Side chains at the interface of a minibinder and a bacterial metallopeptidase

How does a small protein cover an oily surface while satisfying the polar groups around it? That was the problem posed by our target, a bacterial metallopeptidase family protein, at a largely helical site where phenylalanines and a methionine lay beside amides and glutamates.

The target sequence: MVPSYETMGDWLEEIAQQFPDAFFEELDGGIQLEEQALPDPEFPPGEMYIMGEYCNDMLGRYIVLYYGSFAALLADEDEETWKNEIFATVAHEFTHHMEDFAGLHALDDKDAEFLRQAREE

The starting binder, 83 residues long: MSEELREALDWLEDFLENGKDKSPRAIMGMIDAFRVALSLLPVETEEERKHYDKAMKMFEEAVKMYDNPDVEEILEIVREAKQ

The predicted pose of the binder on its target:
Amino acid sequence: MVPSYETMGDWLEEIAQQFPDAFFEELDGGIQLEEQALPDPEFPPGEMYIMGEYCNDMLGRYIVLYYGSFAALLADEDEETWKNEIFATVAHEFTHHMEDFAGLHALDDKDAEFLRQAREE
Amino acid sequence: MSEELREALDWLEDFLENGKDKSPRAIMGMIDAFRVALSLLPVETEEERKHYDKAMKMFEEAVKMYDNPDVEEILEIVREAKQ
Repeated sequence: MVPSYETMGDWLEEIAQQFPDAFFEELDGGIQLEEQALPDPEFPPGEMYIMGEYCNDMLGRYIVLYYGSFAALLADEDEETWKNEIFATVAHEFTHHMEDFAGLHALDDKDAEFLRQAREE
Repeated sequence: MSEELREALDWLEDFLENGKDKSPRAIMGMIDAFRVALSLLPVETEEERKHYDKAMKMFEEAVKMYDNPDVEEILEIVREAKQ
């Protein structure tokens, strides 16, 4: 049986507690769980899904996991596999947060970090 | 060794000792997150540099194991880095 969105939310809450408190510094929006799937636009439709994202925008810094993406890719997997994939996804998104947080003045390589307009002339 | 580096290695040791139910992929995800976090720490003294270099070498060795990870081997490497 595919676990529900609410069940994955419970697991995500438990898993988040397993990360160091320091990892959450400056993560204003925490870790959020969206219900829809997010297909990967660089792959043919239905082949690959984005499991999570690290976001840094006007709402602040936060991590998002996509329940529908997990359900699409892990439908036939057991609870242990789901939990391990959730953990791995969260850990991966934290690498992006660490780069962004530690590089407050060293700049984020993701696009338009607005403190840096280094259009050299 | 700086307090931040020692605390991070202590935390990681505890995680590895208590994370035996984690898949290799989940463990390596945590290792990589720590590697990124520690790689960005400011290093202000030669003594801190020495411990930092040792720790980074540990993480490089651990990453090489990702095709055939062994939690006990990674744990031994972490313990050695704390010396």

Every structure and effect described here was computed rather than measured. Each variant was made from the best binder so far, which we call the parent, and mutations always refer to the binder.

We began with A33Q, in the binder's second helix, where alanine rested against target F23. The binder with A33Q was predicted to fall far short of the parent. It could not be placed reliably on the target, perhaps because a long polar side chain did not fit this hydrophobic spot.

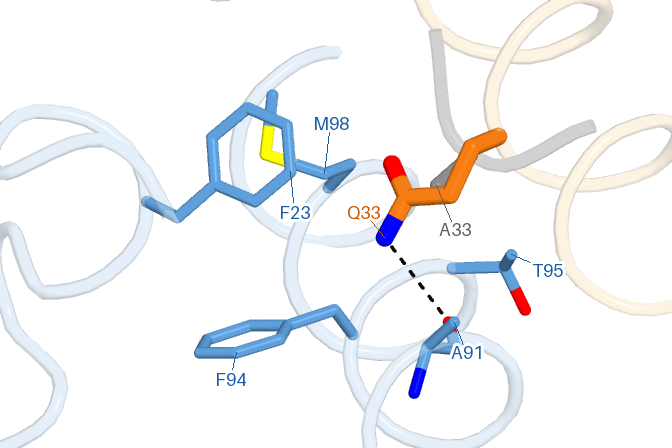
A33Q beside target F23, A91, F94, T95 and M98, with the old side chain gray, the new one orange and target residues blue. Throughout, dashed lines are the polar contacts of just the one model drawn; the text goes by what most predictions agree on, which may be fewer bonds.

W11K replaced a first-helix tryptophan that lay across target Q18, F19 and P20. Our calculations indicated that it disfavored complex formation. No dependable arrangement emerged, but a charged, flexible lysine was presumably a poor substitute for a broad ring.

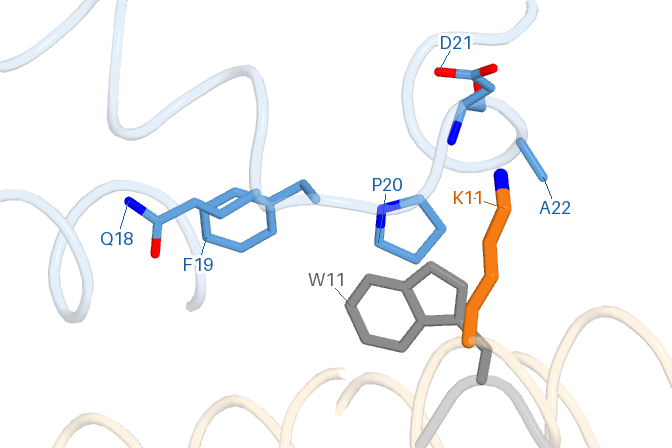
W11K laid onto the parent's pose, near target Q18, F19 and P20.

A26Y changed a second-helix alanine touching target F87. With it, the modelled binder held the target far less firmly. Its position became uncertain, suggesting too little room for a ring.

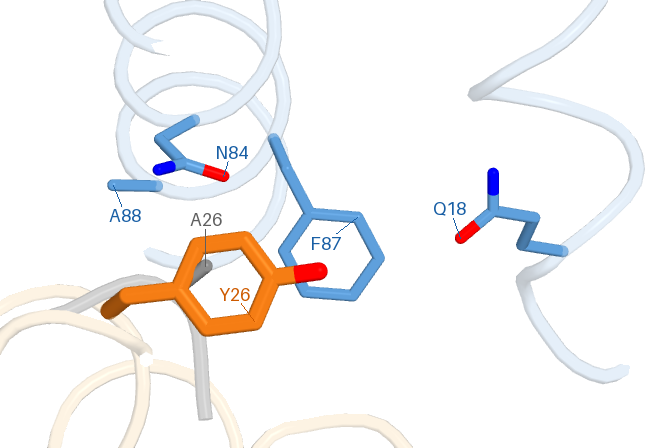
A26Y with target Q18, N84, F87 and A88.

The next variant combined A26F and A37M, at alanines that met target F87 and M98, respectively. So mutated, the binder was expected to bind far less strongly. It had no reliable placement. Crowding at position 26 would fit the tyrosine result, although the two mutations were not separated.

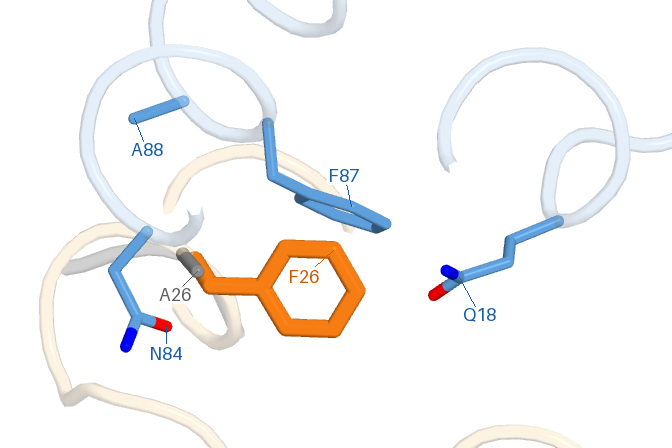
A26F laid onto the parent's pose, near target N84, F87 and A88.

V36A shortened a second-helix valine lying against target T95 and E99. Its computed effect on binding was favorable, and this variant became the parent. The alanine touched target T95 and M98. Elsewhere, binder A33 gained a backbone hydrogen bond to target T95, binder R35 a salt bridge to target E99, and binder A37 contact with target F23. Removing two methyl groups probably let the helix settle closer.

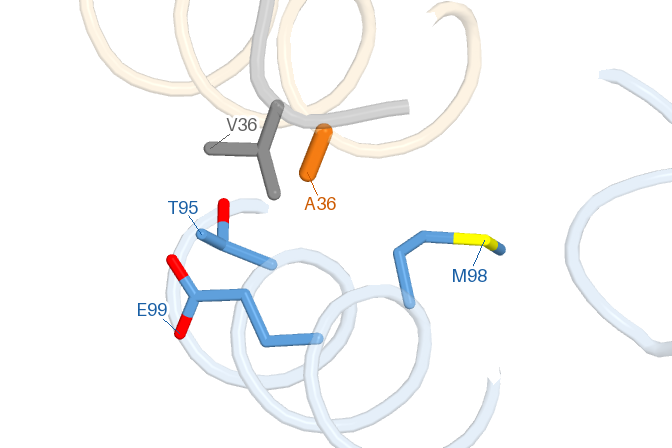
V36A with target T95, M98 and E99.

A37L enlarged the neighboring alanine, which now touched target F23 and M98. This variant was predicted to underperform the parent by a wide margin. Its contacts could not be assigned with confidence, but leucine may have propped the helices apart.

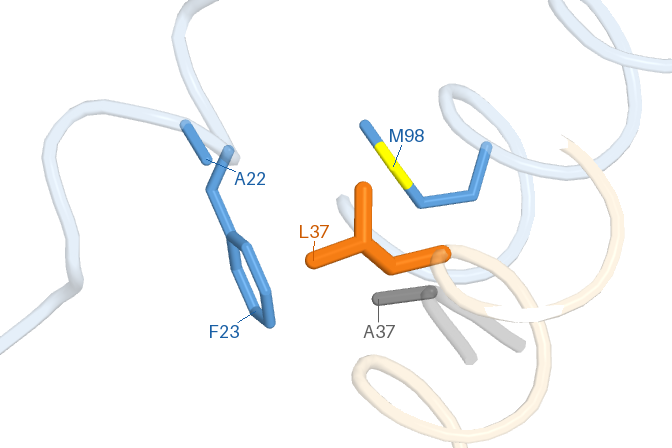
A37L with target A22, F23 and M98.

F15N and K22S came together. Both old residues, one in the first helix and one in the following loop, leaned on target F87, and the lysine also hydrogen-bonded to target Q18. The calculations indicated that the pair strongly disfavored the complex, and left its geometry unresolved. Either mutation could have stripped nonpolar cover from target F87.

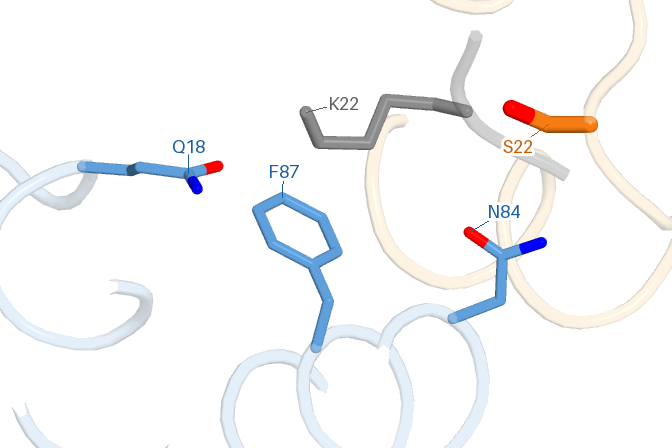
K22S with target Q18, N84 and F87.

F34M exchanged a second-helix ring that contacted target P20 and F23. With methionine, the modelled binder held the target more firmly, and the mutation was carried forward. Only the contact with target F23 remained, so the contacts alone did not explain the gain. A flexible chain may have fitted more comfortably than a rigid ring.

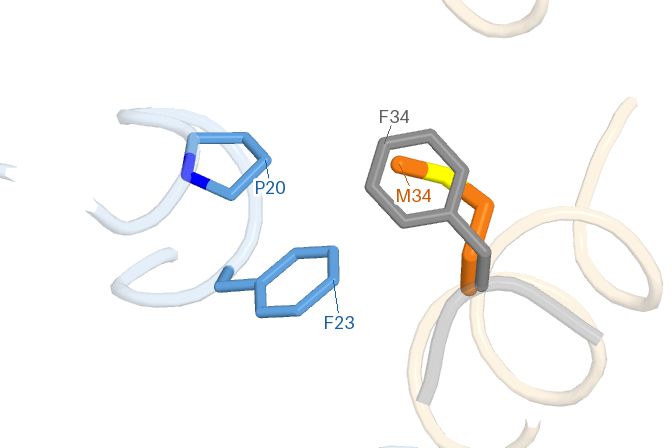
F34M with target P20 and F23.

A33V returned to the alanine that touched target F23 and made a backbone hydrogen bond to target T95. With this mutation, the binder was expected to bind less strongly. Valine reached target F23 and F94, but binder M30 lost contact with target F23. The added bulk apparently came at the expense of neighboring packing.

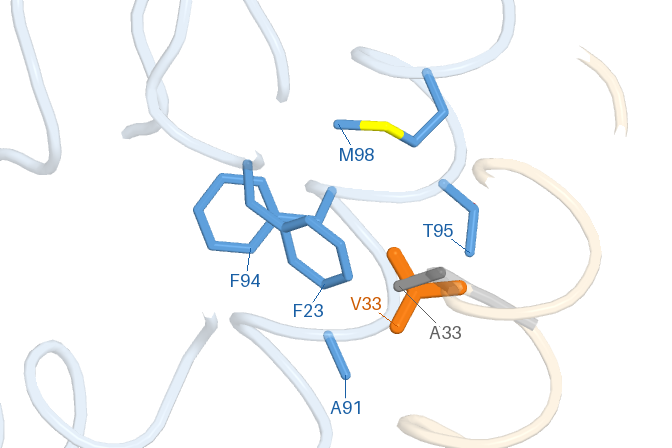
A33V with target F23, F94 and T95.

K22V replaced the loop lysine that spanned target Q18 and F87. The computed verdict was strongly unfavorable, with no trustworthy bound structure. Valine probably lacked both the lysine's reach and a substitute for its hydrogen bond.

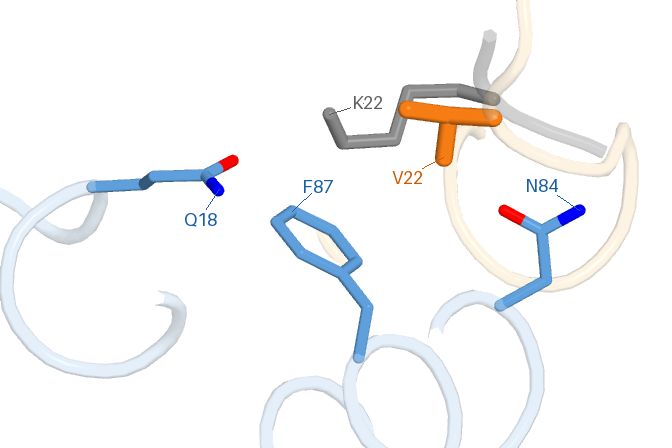
K22V with target Q18, N84 and F87.

S39E and I77L were paired next. The second-helix serine grazed target A102, while the fourth-helix isoleucine had no persistent target contact. This variant was predicted to outbind the parent, and both mutations were kept. Neither new residue engaged the target steadily, and binder A37 and L40 lost contact with target F23 and F101, respectively. The contacts did not explain the improvement, and neither mutation could be credited alone.

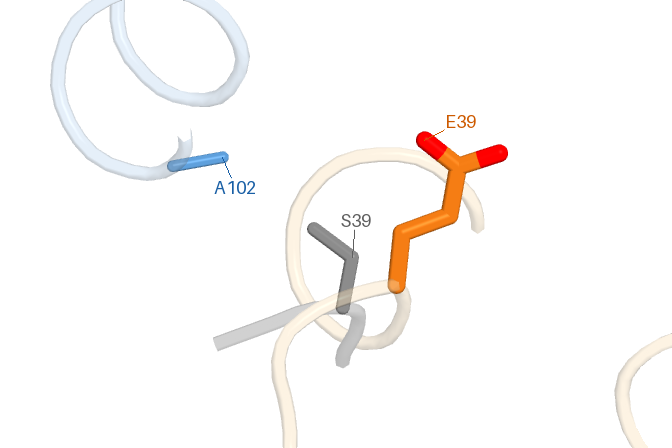
S39E with target A102.

G19N added a side chain to a loop glycine with no lasting target contact. Our calculations indicated that it was roughly neutral, so the parent stayed. The asparagine brushed target Q18, while binder D21 and S23 each lost a hydrogen bond to target N84, apparently at little net cost.

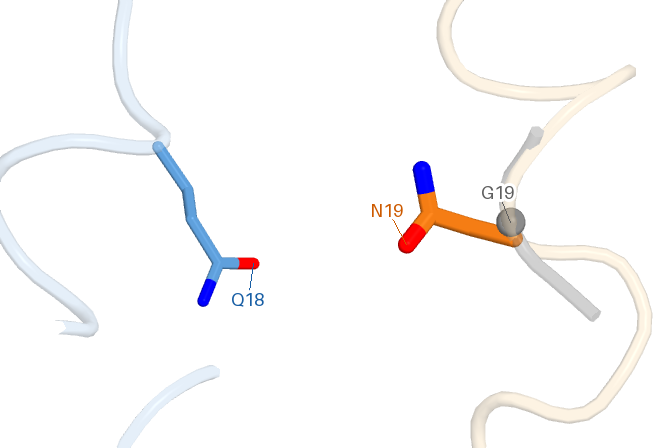
G19N with target Q18.

V63E put a charge on the third helix, where valine made no regular contact with the target. The modelled binder held on about as firmly, and the mutation was not kept. Glutamate likewise found no steady partner, as one would expect outside the interface.

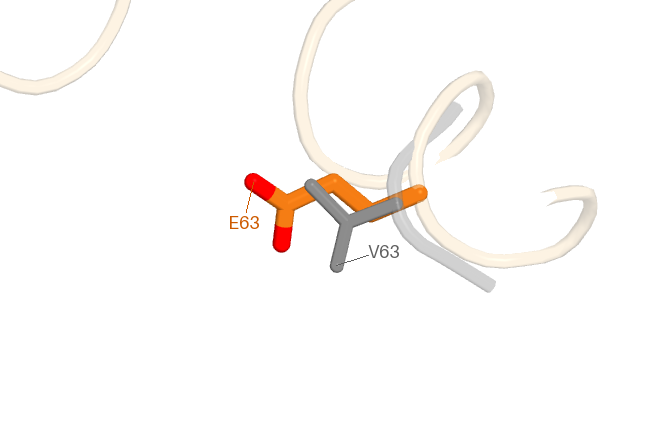
V63E, with no target residue close enough to be drawn.

M30L altered a second-helix methionine nestled among target F19, F23 and F87. So mutated, the binder was expected to bind far less strongly. Leucine retained target F19 and F87 but missed F23, and binder S23 lost a hydrogen bond to target N84. Spanning these rings seemed to take methionine's longer, unbranched chain.

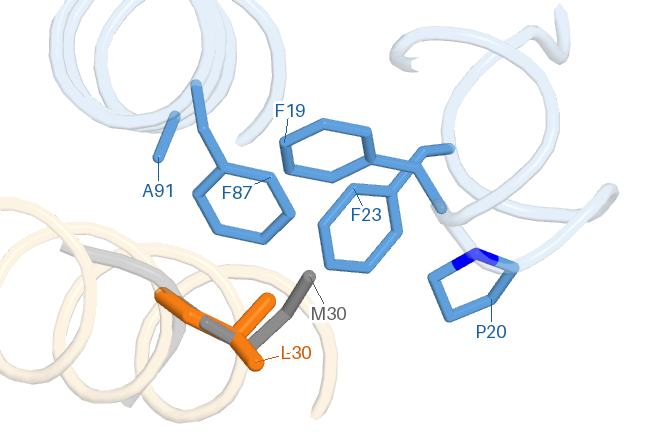
M30L with target F19, F23 and F87.

F15S and S23H changed a ring resting on target F87 and a loop serine that hydrogen-bonded to target N84 through backbone and side chain. Their predicted effect was strongly unfavorable, and the binder's placement was uncertain. Lost aromatic packing, a crowded loop or both could have been responsible.

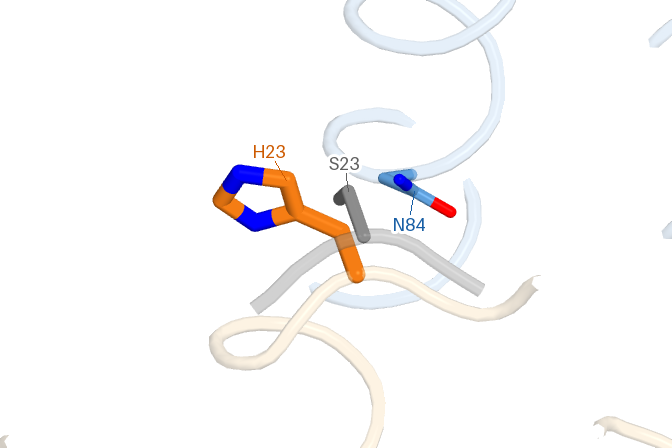
S23H with target N84.

K22Y and A33D replaced the lysine at target Q18 and F87 and the alanine at target F23 and T95. This variant was predicted to perform far below the parent. Tyrosine kept only target F87, while aspartate touched target T95 and hydrogen-bonded to target H92. The binder shifted, bringing its E4, W11 and M30 against target A102, F23 and A91, respectively, but losing loop hydrogen bonds to target N84 and the contact between binder R25 and target A88. A charge beside the aromatic patch may have driven the move, though tyrosine could have contributed.

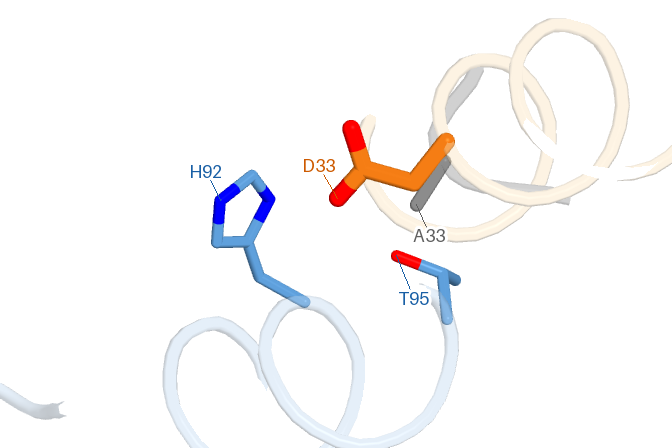
A33D with target H92 and T95, the parent laid onto the new pose.

M34I introduced branching where methionine met target F23. Our calculations indicated that it strongly disfavored the complex. Isoleucine still touched that ring, but binder A33 lost its backbone hydrogen bond to target T95. Since phenylalanine, methionine and isoleucine are all hydrophobic, shape and flexibility probably made the difference.

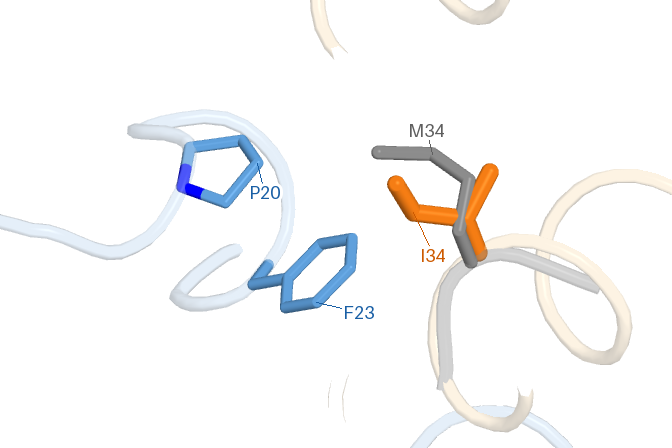
M34I with target P20 and F23.

D32A and A33I changed an aspartate that skimmed target T95 and the alanine beside target F23 and T95. With both, the modelled binder held the target far less firmly. No convincing arrangement emerged. Excess bulk at position 33 would agree with the earlier variants, but the part played by D32A remained unknown.

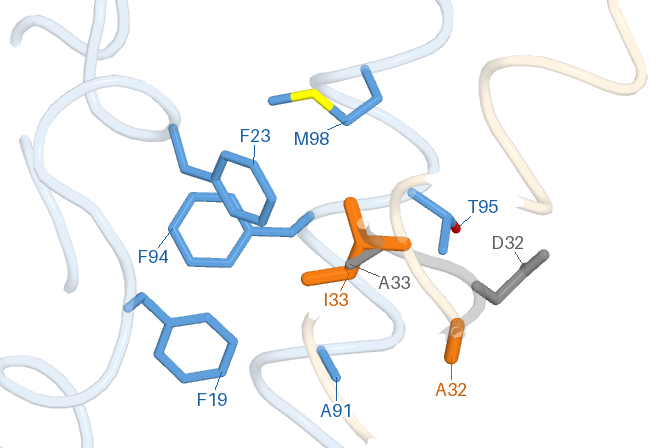
A33I and D32A with target F23, F94, T95 and M98.

K22I revisited the lysine that bonded to target Q18 and lay along target F87. This binder was expected to bind far less strongly, and could not be positioned with confidence. As with valine, a hydrocarbon alone seemed unable to replace a long chain with a polar tip.

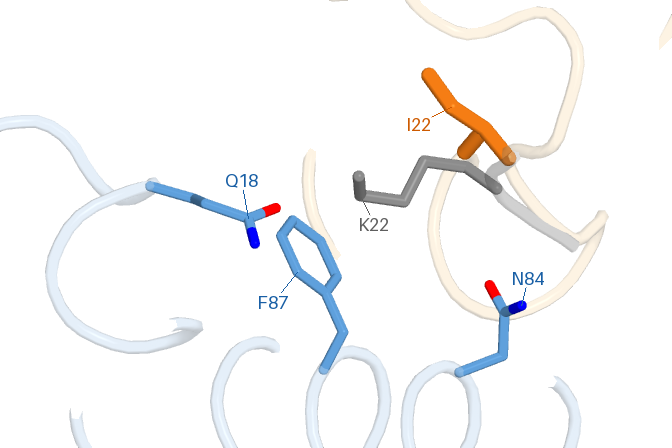
K22I laid onto the parent's pose, near target Q18, N84 and F87.

The best design therefore carried V36A, F34M, S39E and I77L. Its predicted binding was far better than the starting binder's, and its interface was modelled with confidence.

Its sequence: MSEELREALDWLEDFLENGKDKSPRAIMGMIDAMRAALELLPVETEEERKHYDKAMKMFEEAVKMYDNPDVEEILELVREAKQ

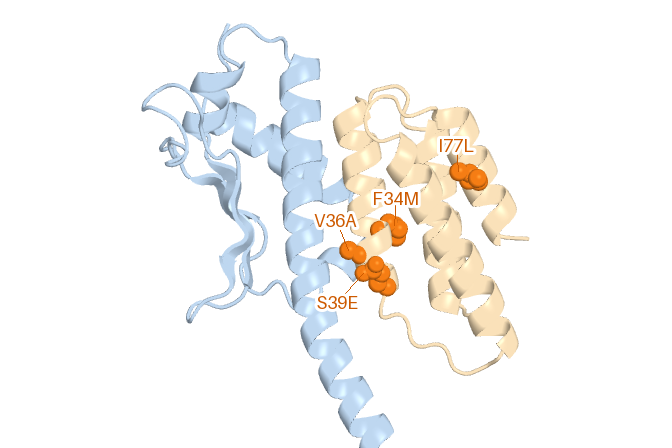
The whole final complex, target pale blue and binder pale orange, with side chains that differ from the start as orange spheres.

So what did this target want? The predictions favored a close-fitting second helix, with flexible methionine at binder position 30 against target F19, F23 and F87, another at 34 against target F23, and alanines at 26, 33, 36 and 37. They favored keeping binder W11 over target F19 and P20, and binder K22 between target Q18 and F87. The best design also retained binder F15 on target F87 and binder S23 bonded to target N84, though neither was mutated alone, along with an untested salt bridge from binder R25 to target E85. The predictions argued against bulk at those alanines, branched replacements for the methionines or the lysine, and lysine in place of the tryptophan.